# Side-chain swaps in a minibinder against a Paraburkholderia LprI family protein

Target sequence: TPASLRSERPASRETAVHLHAKRVSSFHELRMQDVVDEKSAKSPSCKARLEKKIAAWKKRRDASCKKSAEAENGGGSIVPMEIAACQAAETDRMAKIVGASQRCN

Starting binder sequence: MSDEEFKSLLRETDRILSAFGITPEVGELAEEGGEHKLSVKAKSAKYDTLPPEAAEKLRALARKYGIDPSNVIIELVPPQ

The predicted pose of the binder on its target:
């Protein structure tokens, strides 16, 4: 019914969704992969180099986002959602750079 | 649901929402008692609730993937 598909600010209902999560995906990761695929199709000789550079960048992203989240939690537990949000923002930024670049690096 | 079907569902969700200026960020698919439950967090500057046209397209999409529309939650948050 129309009332069942809803859009609202987070409330106690979001907590119930977390209890049943099986698969989580970042839309930014999907968009990044699409950009990489498109650029690789236009320049197949570039594909392996681009994938290697993206893999290396992902390692740097993850380390940086973990460090930032740990710094913001001063003495508290690492918050996985803060890490995920940082990763999403960094991935969106990199996808725009890759999509605009004239080079494979 | 296969990983390929999940990715396709998310891509179509992204296309629908993006057409209205709503930018999805995280998608979560859970299975409970044989039912699929889809949750999407998306940034929206313009909308506090889904436009009716977007909601109708998402209901049709949910049915296409065997998901009851009542099990689809779209969380709209302001941009940062």
């Amino acid at each position: 019914t129309p009332a069942s598909l809803r859009s609202e600010r987070p409330a106690s209902r979001e907590t119930a969704v977390h209890l049943h999560a099986k698969r989580v995906s970042s839309f930014h990761e999907l968009r990044m992969q699409d950009v990489v695929d498109e650029k690789s199709a236009k320049s197949p000789s570039c594909k392996a180099r681009l994938e290697k550079k993206i893999a290396a960048w992902k390692k740097r992203r993850d380390a940086s986002c973990k460090k930032s989240a740990e710094a913001e939690n001063g003495g508290g537990s690492i918050v996985p959602m803060e890490i995920a949000a940082c990763q999403a923002a960094e991935t969106d930024r990199m996808a725009k750079i890759v999509g605009a670049s004239q080079r494979c690096n | 649901m296969s990983d390929e079907e999940f990715k396709s569902l998310l891509r179509e969700t992204d296309r629908i929402l993006s057409a209205f200026g709503i930018t999805p960020e995280v998608g979560e698919l859970a299975e409970e008692g044989g039912e699929h439950k889809l949750s999407v967090k998306a940034k929206s500057a313009k909308y506090d609730t889904l436009p009716p046209e977007a909601a109708e397209k998402l209901r049709a999409l949910a049915r296409k993937y065997g998901i009851d529309p009542s099990n689809v939650i779209i969380e709209l948050v302001p941009p940062q």

The target was a lysozyme inhibitor LprI family protein from Paraburkholderia, possibly a single domain of it. In the starting model, strand 1 of the 80-residue binder formed backbone hydrogen bonds with target Arg23, Ser25 and Phe27. Binder helix 1 lay against target Arg23, Phe27, Leu30, Arg31 and Asp34, while strand 3 reached target Arg6 and Ser7.

All structures and binding effects here were computed, not measured. Each variant was built on and compared with the baseline, the best design up to that point. Swaps always refer to binder residues.

## Leu29Asn, Glu32Arg, Ile74Asn and Leu76Asn

As far as predicted binding went, these swaps were detrimental. In strand 1, Leu29 had paired with the backbone of target Arg23, and Glu32 had rested on target His20. In strand 3, Ile74 and Leu76 had met target Arg6 and Ser7. The variant could not be placed reliably, perhaps because asparagine supports strands poorly.

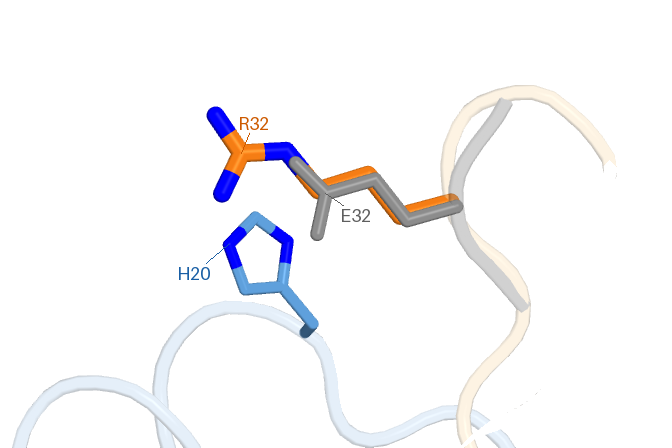
Glu32Arg overlaid on the earlier pose near target His20, with the old side chain gray, the new one orange and target residues blue. Only one of the repeated predictions is pictured each time, with dashes for its possible hydrogen bonds; a bond that most other predictions lack is treated as absent in the text.

## Leu10Tyr, Thr49His, Ala55Tyr and Ile73Ala

Summary for this variant: a predicted setback. Leu10 in helix 1 had fitted against target Phe27 and Leu30, and Ile73 in strand 3 against target Arg6; the other positions were peripheral. No dependable pose emerged. Tyrosine may have crowded the space at position 10, though no swap was isolated.

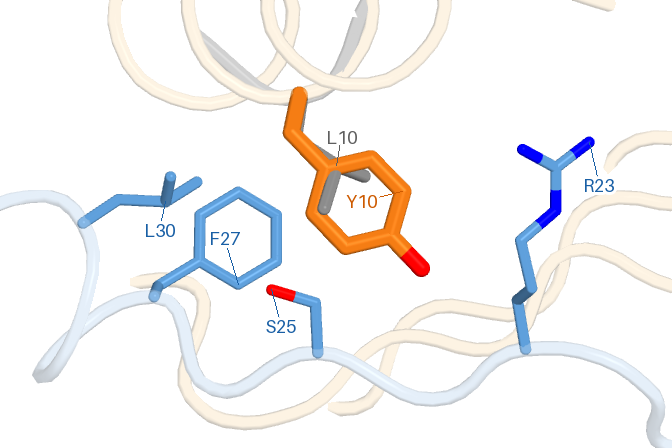
Leu10Tyr overlaid on the earlier pose, with target Arg23, Ser25, Phe27 and Leu30.

## Thr23Glu, Pro24Tyr, Ala30Asp and Pro69Ile

The computed effect of these swaps on binding was strongly detrimental. Pro24 in strand 1 had lain against target Phe27 and hydrogen-bonded to target Arg31 through its backbone, whereas the others only grazed the target. The pose became uncertain, possibly because the compact, rigid proline had shaped that corner.

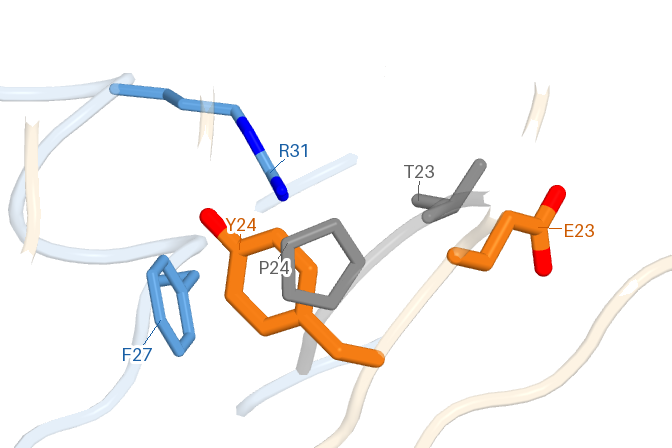
Pro24Tyr and Thr23Glu overlaid on the earlier pose, with target Phe27 and Arg31.

## Ser2Trp, Thr13Phe and Ile73Asp

For modelled binding, this set was detrimental. The backbone of Ser2 had bonded to target Arg23, Thr13 had brushed target Phe27, and Ile73 had leaned on target Arg6. Without a trustworthy pose, neither the added aromatic bulk nor the new charge could be singled out.

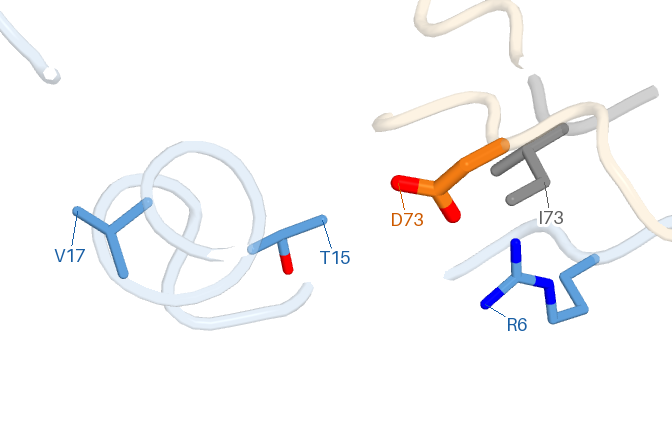
Ile73Asp with target Arg6, Thr15 and Val17.

## Ser39Tyr

Summary for Ser39Tyr: a predicted improvement, and it became the baseline. Neither residue at this strand 2 position touched the target consistently, so contacts did not explain the gain. Tyrosine generally favors strands and may have steadied the binder's sheet.

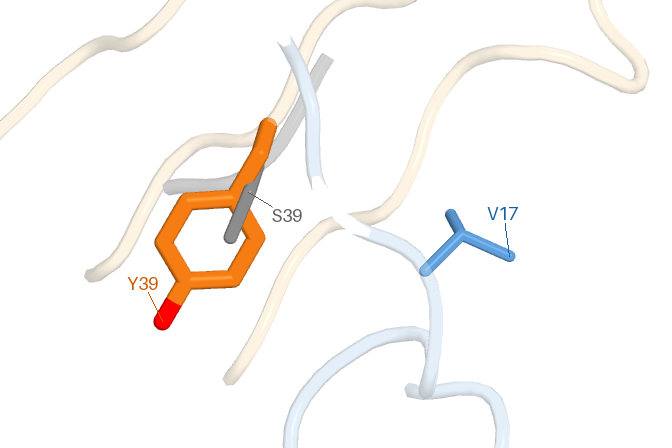
Ser39Tyr with target Val17.

## Thr13Ile, Glu28Tyr, His36Trp and Ile73Glu

The predicted effect of these swaps was favorable, and all were carried forward. Glu28 in strand 1 had formed a salt bridge with target Lys22 and touched target Val24. Tyr28 instead spread across target Glu14, Val17, His18, Ala21 and Val24, hydrogen-bonding to Glu14. That mixed surface plausibly suited a ring with a polar tip.

Position 73, which lacked steady contacts in the baseline, gained a salt bridge to target Arg13. Ile13 and Trp36 only skimmed the target. The pose also shifted, adding a backbone bond between binder Leu29 and target Lys22, so the credit belonged to the set.

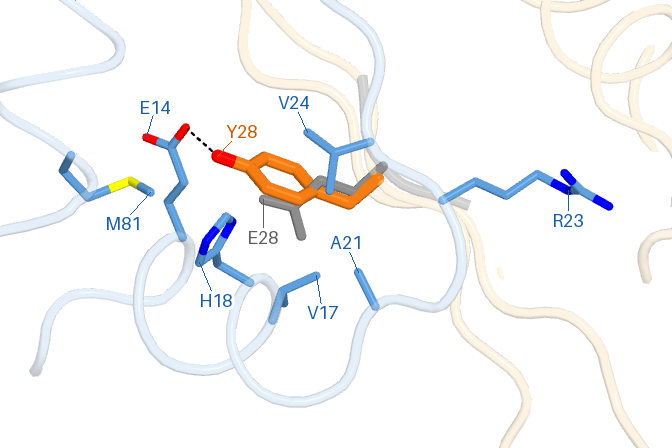
Glu28Tyr with target Glu14, Val17, His18, Ala21 and Val24.

## Arg11Tyr

As far as binding went, Arg11Tyr was predicted to be highly detrimental. Arg11 in helix 1 had formed a salt bridge with target Asp34, which neutral tyrosine could not reproduce. The model no longer settled on a pose, suggesting that this charge pair helped anchor the helix.

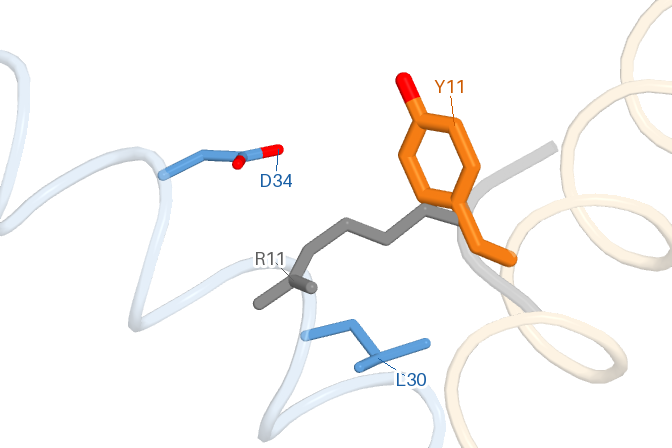
Arg11Tyr with target Leu30 and Asp34.

## Lys41Phe

Summary for Lys41Phe: a computed setback. Lys41 in strand 2 had lain along target Glu14 and paired with its charge. Phe41 made only glancing contact there, and binder Tyr39 also lost touch with Glu14. The ring apparently offered too little in exchange for leaving that acid without a positive partner.

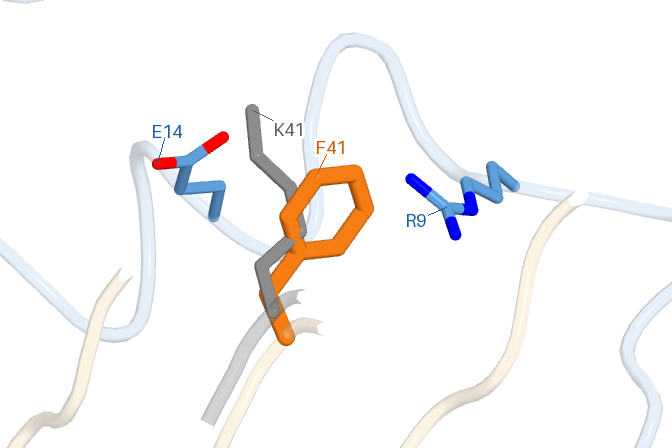
Lys41Phe with target Arg9 and Glu14.

## Lys7Gly, Leu9Ala and Val26Arg

The modelled effect of these swaps was favorable, and the variant became the baseline. Val26 in strand 1 had only brushed the target, whereas the longer, positive Arg26 formed a salt bridge with target Glu14. In helix 1, Gly7 gave up most of the contact between Lys7 and target Leu30, and position 9 stayed off the interface. The new bridge was the likeliest contributor, but was not tested alone.

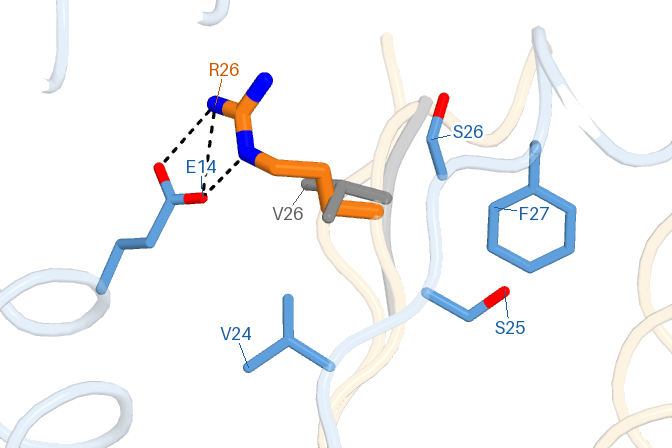
Val26Arg with target Glu14, Val24, Ser25, Ser26 and Phe27.

## Asp3Phe, Pro24Met, Leu29Ile and Glu73Met

For predicted binding, this combination was severely detrimental. It removed the acids that had paired with target Arg23 (Asp3) and Arg13 (Glu73). It also replaced Pro24 beside target Phe27 and Leu29 along target Lys22 and Arg23. No reliable pose remained, and any of these changes could have contributed.

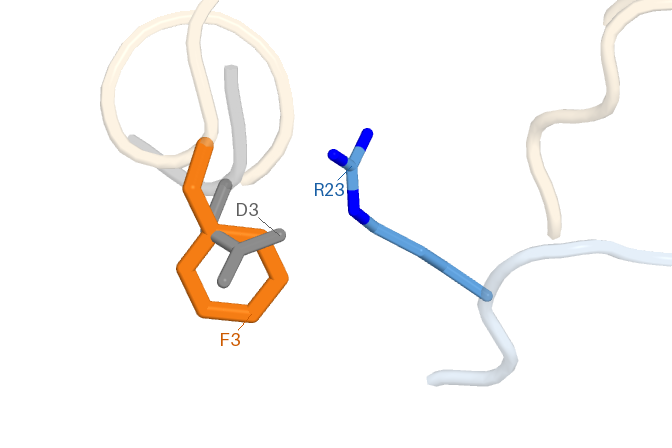
Asp3Phe overlaid on the earlier pose, with target Arg23.

## Asp14Arg

Summary for Asp14Arg: a large predicted setback. Asp14 in helix 1 had sat against target Phe27 and formed a salt bridge with target Arg31. Arg14 still touched Phe27 but paired with target Asp34 instead, and binder Pro24 lost its backbone bond to Arg31. The original acid had probably held Arg31 in place, a job the new bridge could not do.

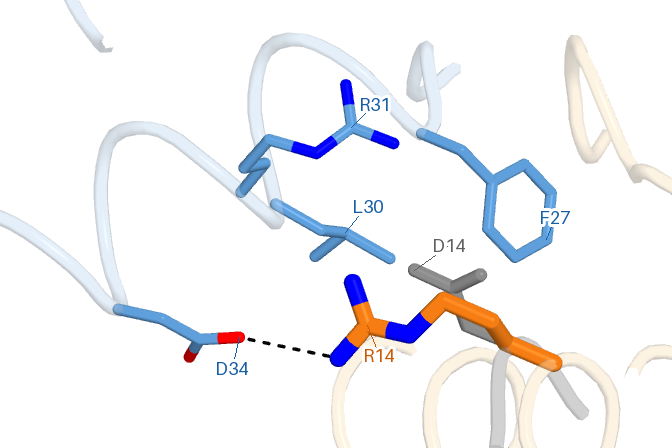
Asp14Arg with target Phe27, Leu30, Arg31 and Asp34.

## Asp14Ser, Gly27Asn and Tyr39Trp

The computed effect of these swaps was strongly detrimental, and no convincing pose was found. Serine lacked the charge with which Asp14 had met target Arg31. Asn27 added a side chain where glycine had paired with the backbone of target Ser25, and Trp39 enlarged a ring that had covered target Arg13, Glu14 and Val17. Crowding may have compounded the lost charge.

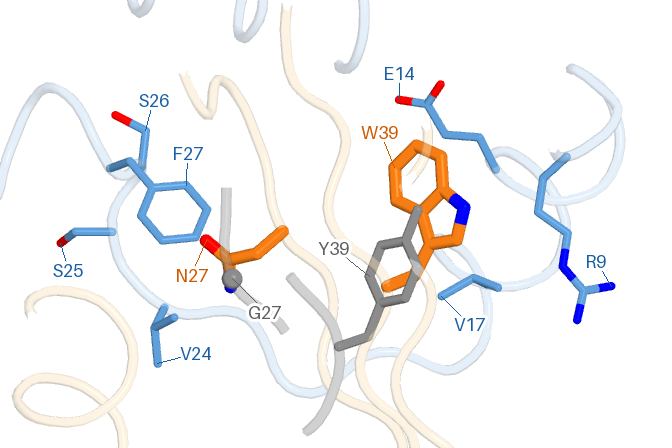
Gly27Asn and Tyr39Trp with target Glu14, Val17, Val24, Ser25 and Phe27.

## Asp14Thr

As far as modelled binding went, Asp14Thr was highly detrimental. Threonine was similar in size to aspartate but could not form the salt bridge to target Arg31, and this swap alone left the pose unresolved. Together with Asp14Arg, it pointed to a need for negative charge here.

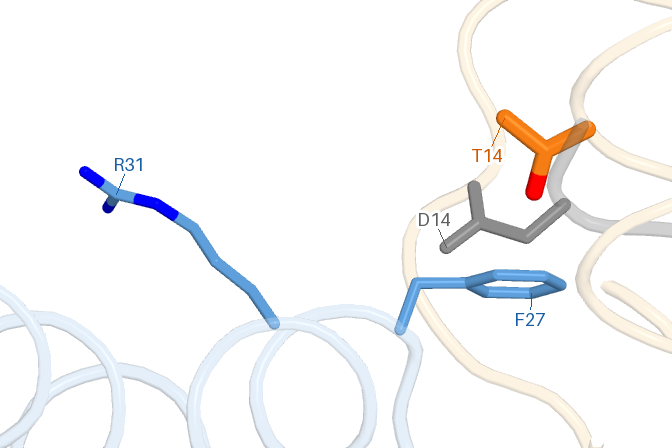
Asp14Thr with target Phe27 and Arg31.

## Thr49Ser

Summary for Thr49Ser: a neutral change in the prediction, and it was not kept. This loop position had no lasting target contact with either side chain, so losing a methyl group presumably mattered little.

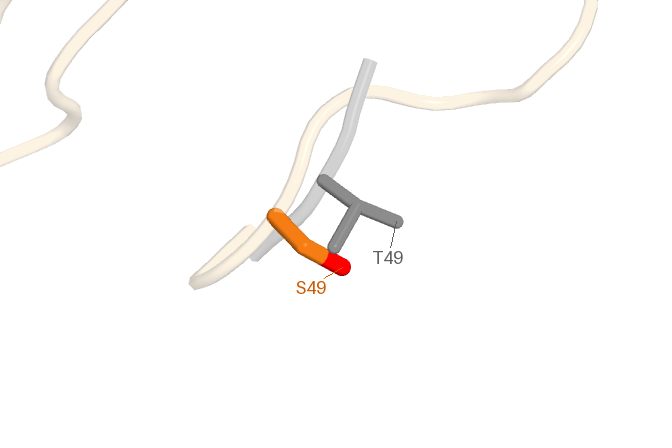
Thr49Ser, with no target residue near enough to be drawn.

## Met1Arg, Asp3Asn and Glu31Tyr

The predicted effect of these swaps was detrimental. Arg1 retained the backbone bond to target Arg23. Asn3 reduced a salt bridge with Arg23 to a neutral hydrogen bond, and Tyr31 in strand 1 still touched target Lys22 but lost the charge pairing. This basic stretch of the target seemed to prefer acidic partners.

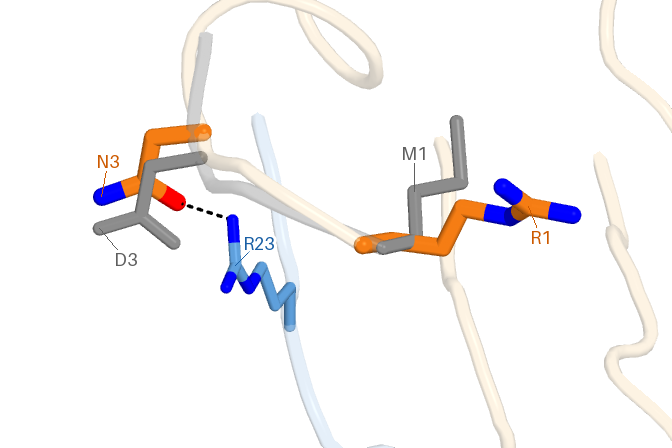
Asp3Asn and Met1Arg with target Arg23.

## Lys41Phe on the Arg26 baseline

For computed binding, Lys41Phe was beneficial this time, and it was carried forward. The lysine's salt bridge was again lost, but the ring now settled across target Arg13, Glu14 and Val17, while binder Tyr39 withdrew from Arg13 and Glu14. Binder Glu75 gained a salt bridge to target Arg13, Glu32 a hydrogen bond to target His20, and Ala30 a contact with target Ala21.

Only Gly7, Ala9 and Arg26 distinguished this background from the earlier attempt. Arg26 probably satisfied the charge of target Glu14, freeing position 41 for nonpolar packing.

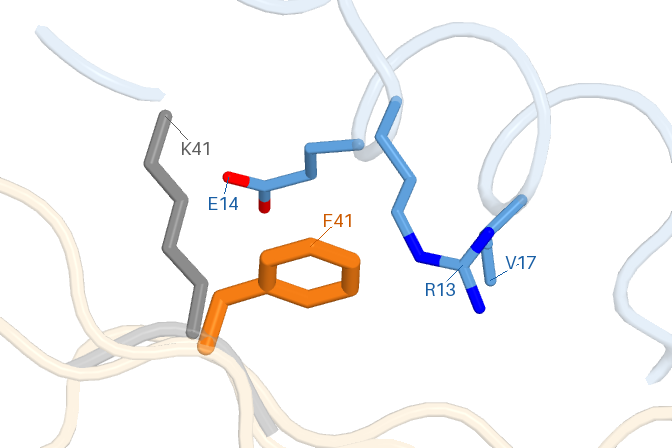
Lys41Phe with target Arg13, Glu14 and Val17.

## Leu10Ser, Leu29Asn, Val40Ala and Glu73Ala

Summary for this variant: a major predicted setback. Leu10 and Val40 had both pressed against target Phe27, Leu29 had lined target Arg23, and Glu73 had paired with target Arg13. The smaller or more polar replacements gave no credible pose, consistent with lost hydrophobic cover and a lost charge pair.

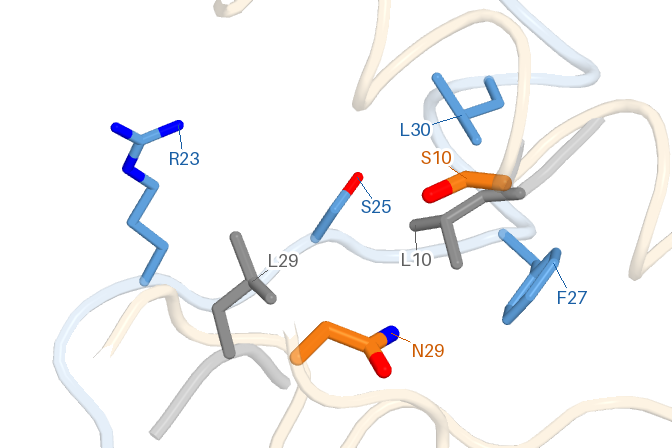
Leu29Asn and Leu10Ser overlaid on the earlier pose, with target Arg23, Ser25, Phe27 and Leu30.

## Asp3Phe, Asp14Gln, Pro24Tyr and Phe41Gln

The modelled effect of these swaps was severely detrimental, with no well-defined pose. They removed the acids facing target Arg23 and Arg31, the proline beside target Phe27 and the ring over target Val17. Given the single swaps at position 14, losing that aspartate might have been enough.

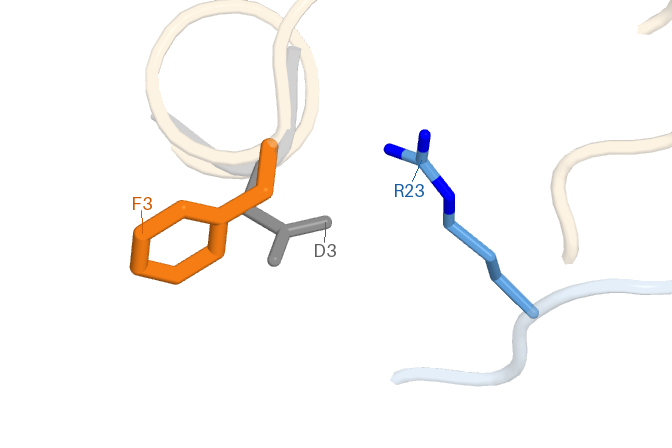
Asp3Phe overlaid on the earlier pose, with target Arg23.

## Glu25Ser

As far as predicted binding went, Glu25Ser was detrimental. Ser25 in strand 1 preserved the backbone pairing with target Phe27 but lost the hydrogen bond that Glu25 had made to target His28. Serine was probably too short to reach, and a new contact between binder Phe6 and target Val24 did not compensate.

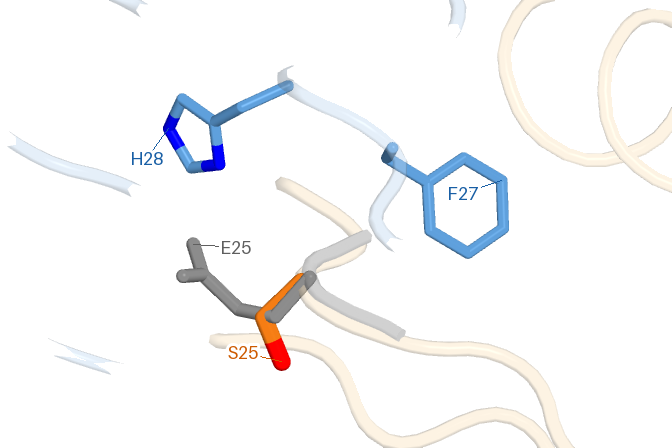
Glu25Ser with target Phe27 and His28.

## The best design

Final binder sequence: MSDEEFGSALREIDRILSAFGITPERGYLAEEGGEWKLYVFAKSAKYDTLPPEAAEKLRALARKYGIDPSNVEIELVPPQ

This design carried Lys7Gly, Leu9Ala, Thr13Ile, Val26Arg, Glu28Tyr, His36Trp, Ser39Tyr, Lys41Phe and Ile73Glu. It was predicted to bind far better than the starting design, with a confidently modelled interface.

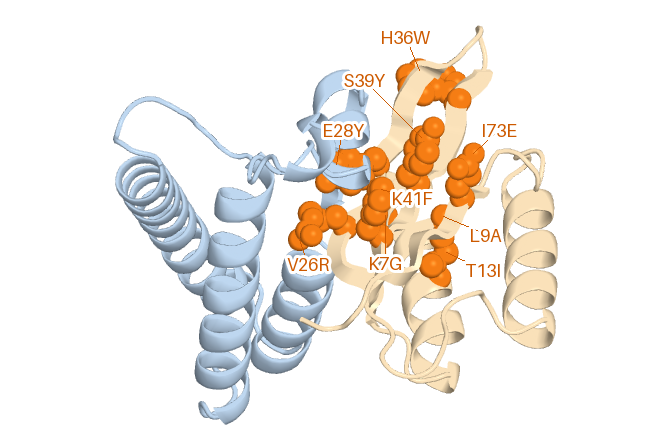
The final complex, with the target pale blue, the binder pale orange and side chains that differ from the start as orange spheres.

## What the predictions favored against this target

The predictions favored a binder strand paired through positions 25, 27 and 29 with the target's Lys22 to Phe27 segment. Beside it, binder Leu10, Pro24 and Val40 gave nonpolar cover to target Phe27. Variants that changed these packing residues fared poorly, though always alongside other swaps.

Single swaps most clearly supported Asp14 opposite target Arg31, Arg11 opposite target Asp34, and Glu25 reaching target His28. Grouped swaps also suggested keeping acids at binder positions 3, 31 and 73, facing target Arg23, Lys22 and Arg13.

The target helix bearing Arg13, Glu14 and Val17 was best met by the aromatic binder residues Tyr28, Tyr39 and Phe41, with Arg26 pairing with Glu14. The models argued against neutralizing or reversing the anchoring charges, and against trading a salt bridge for a ring unless another residue could take over the charge.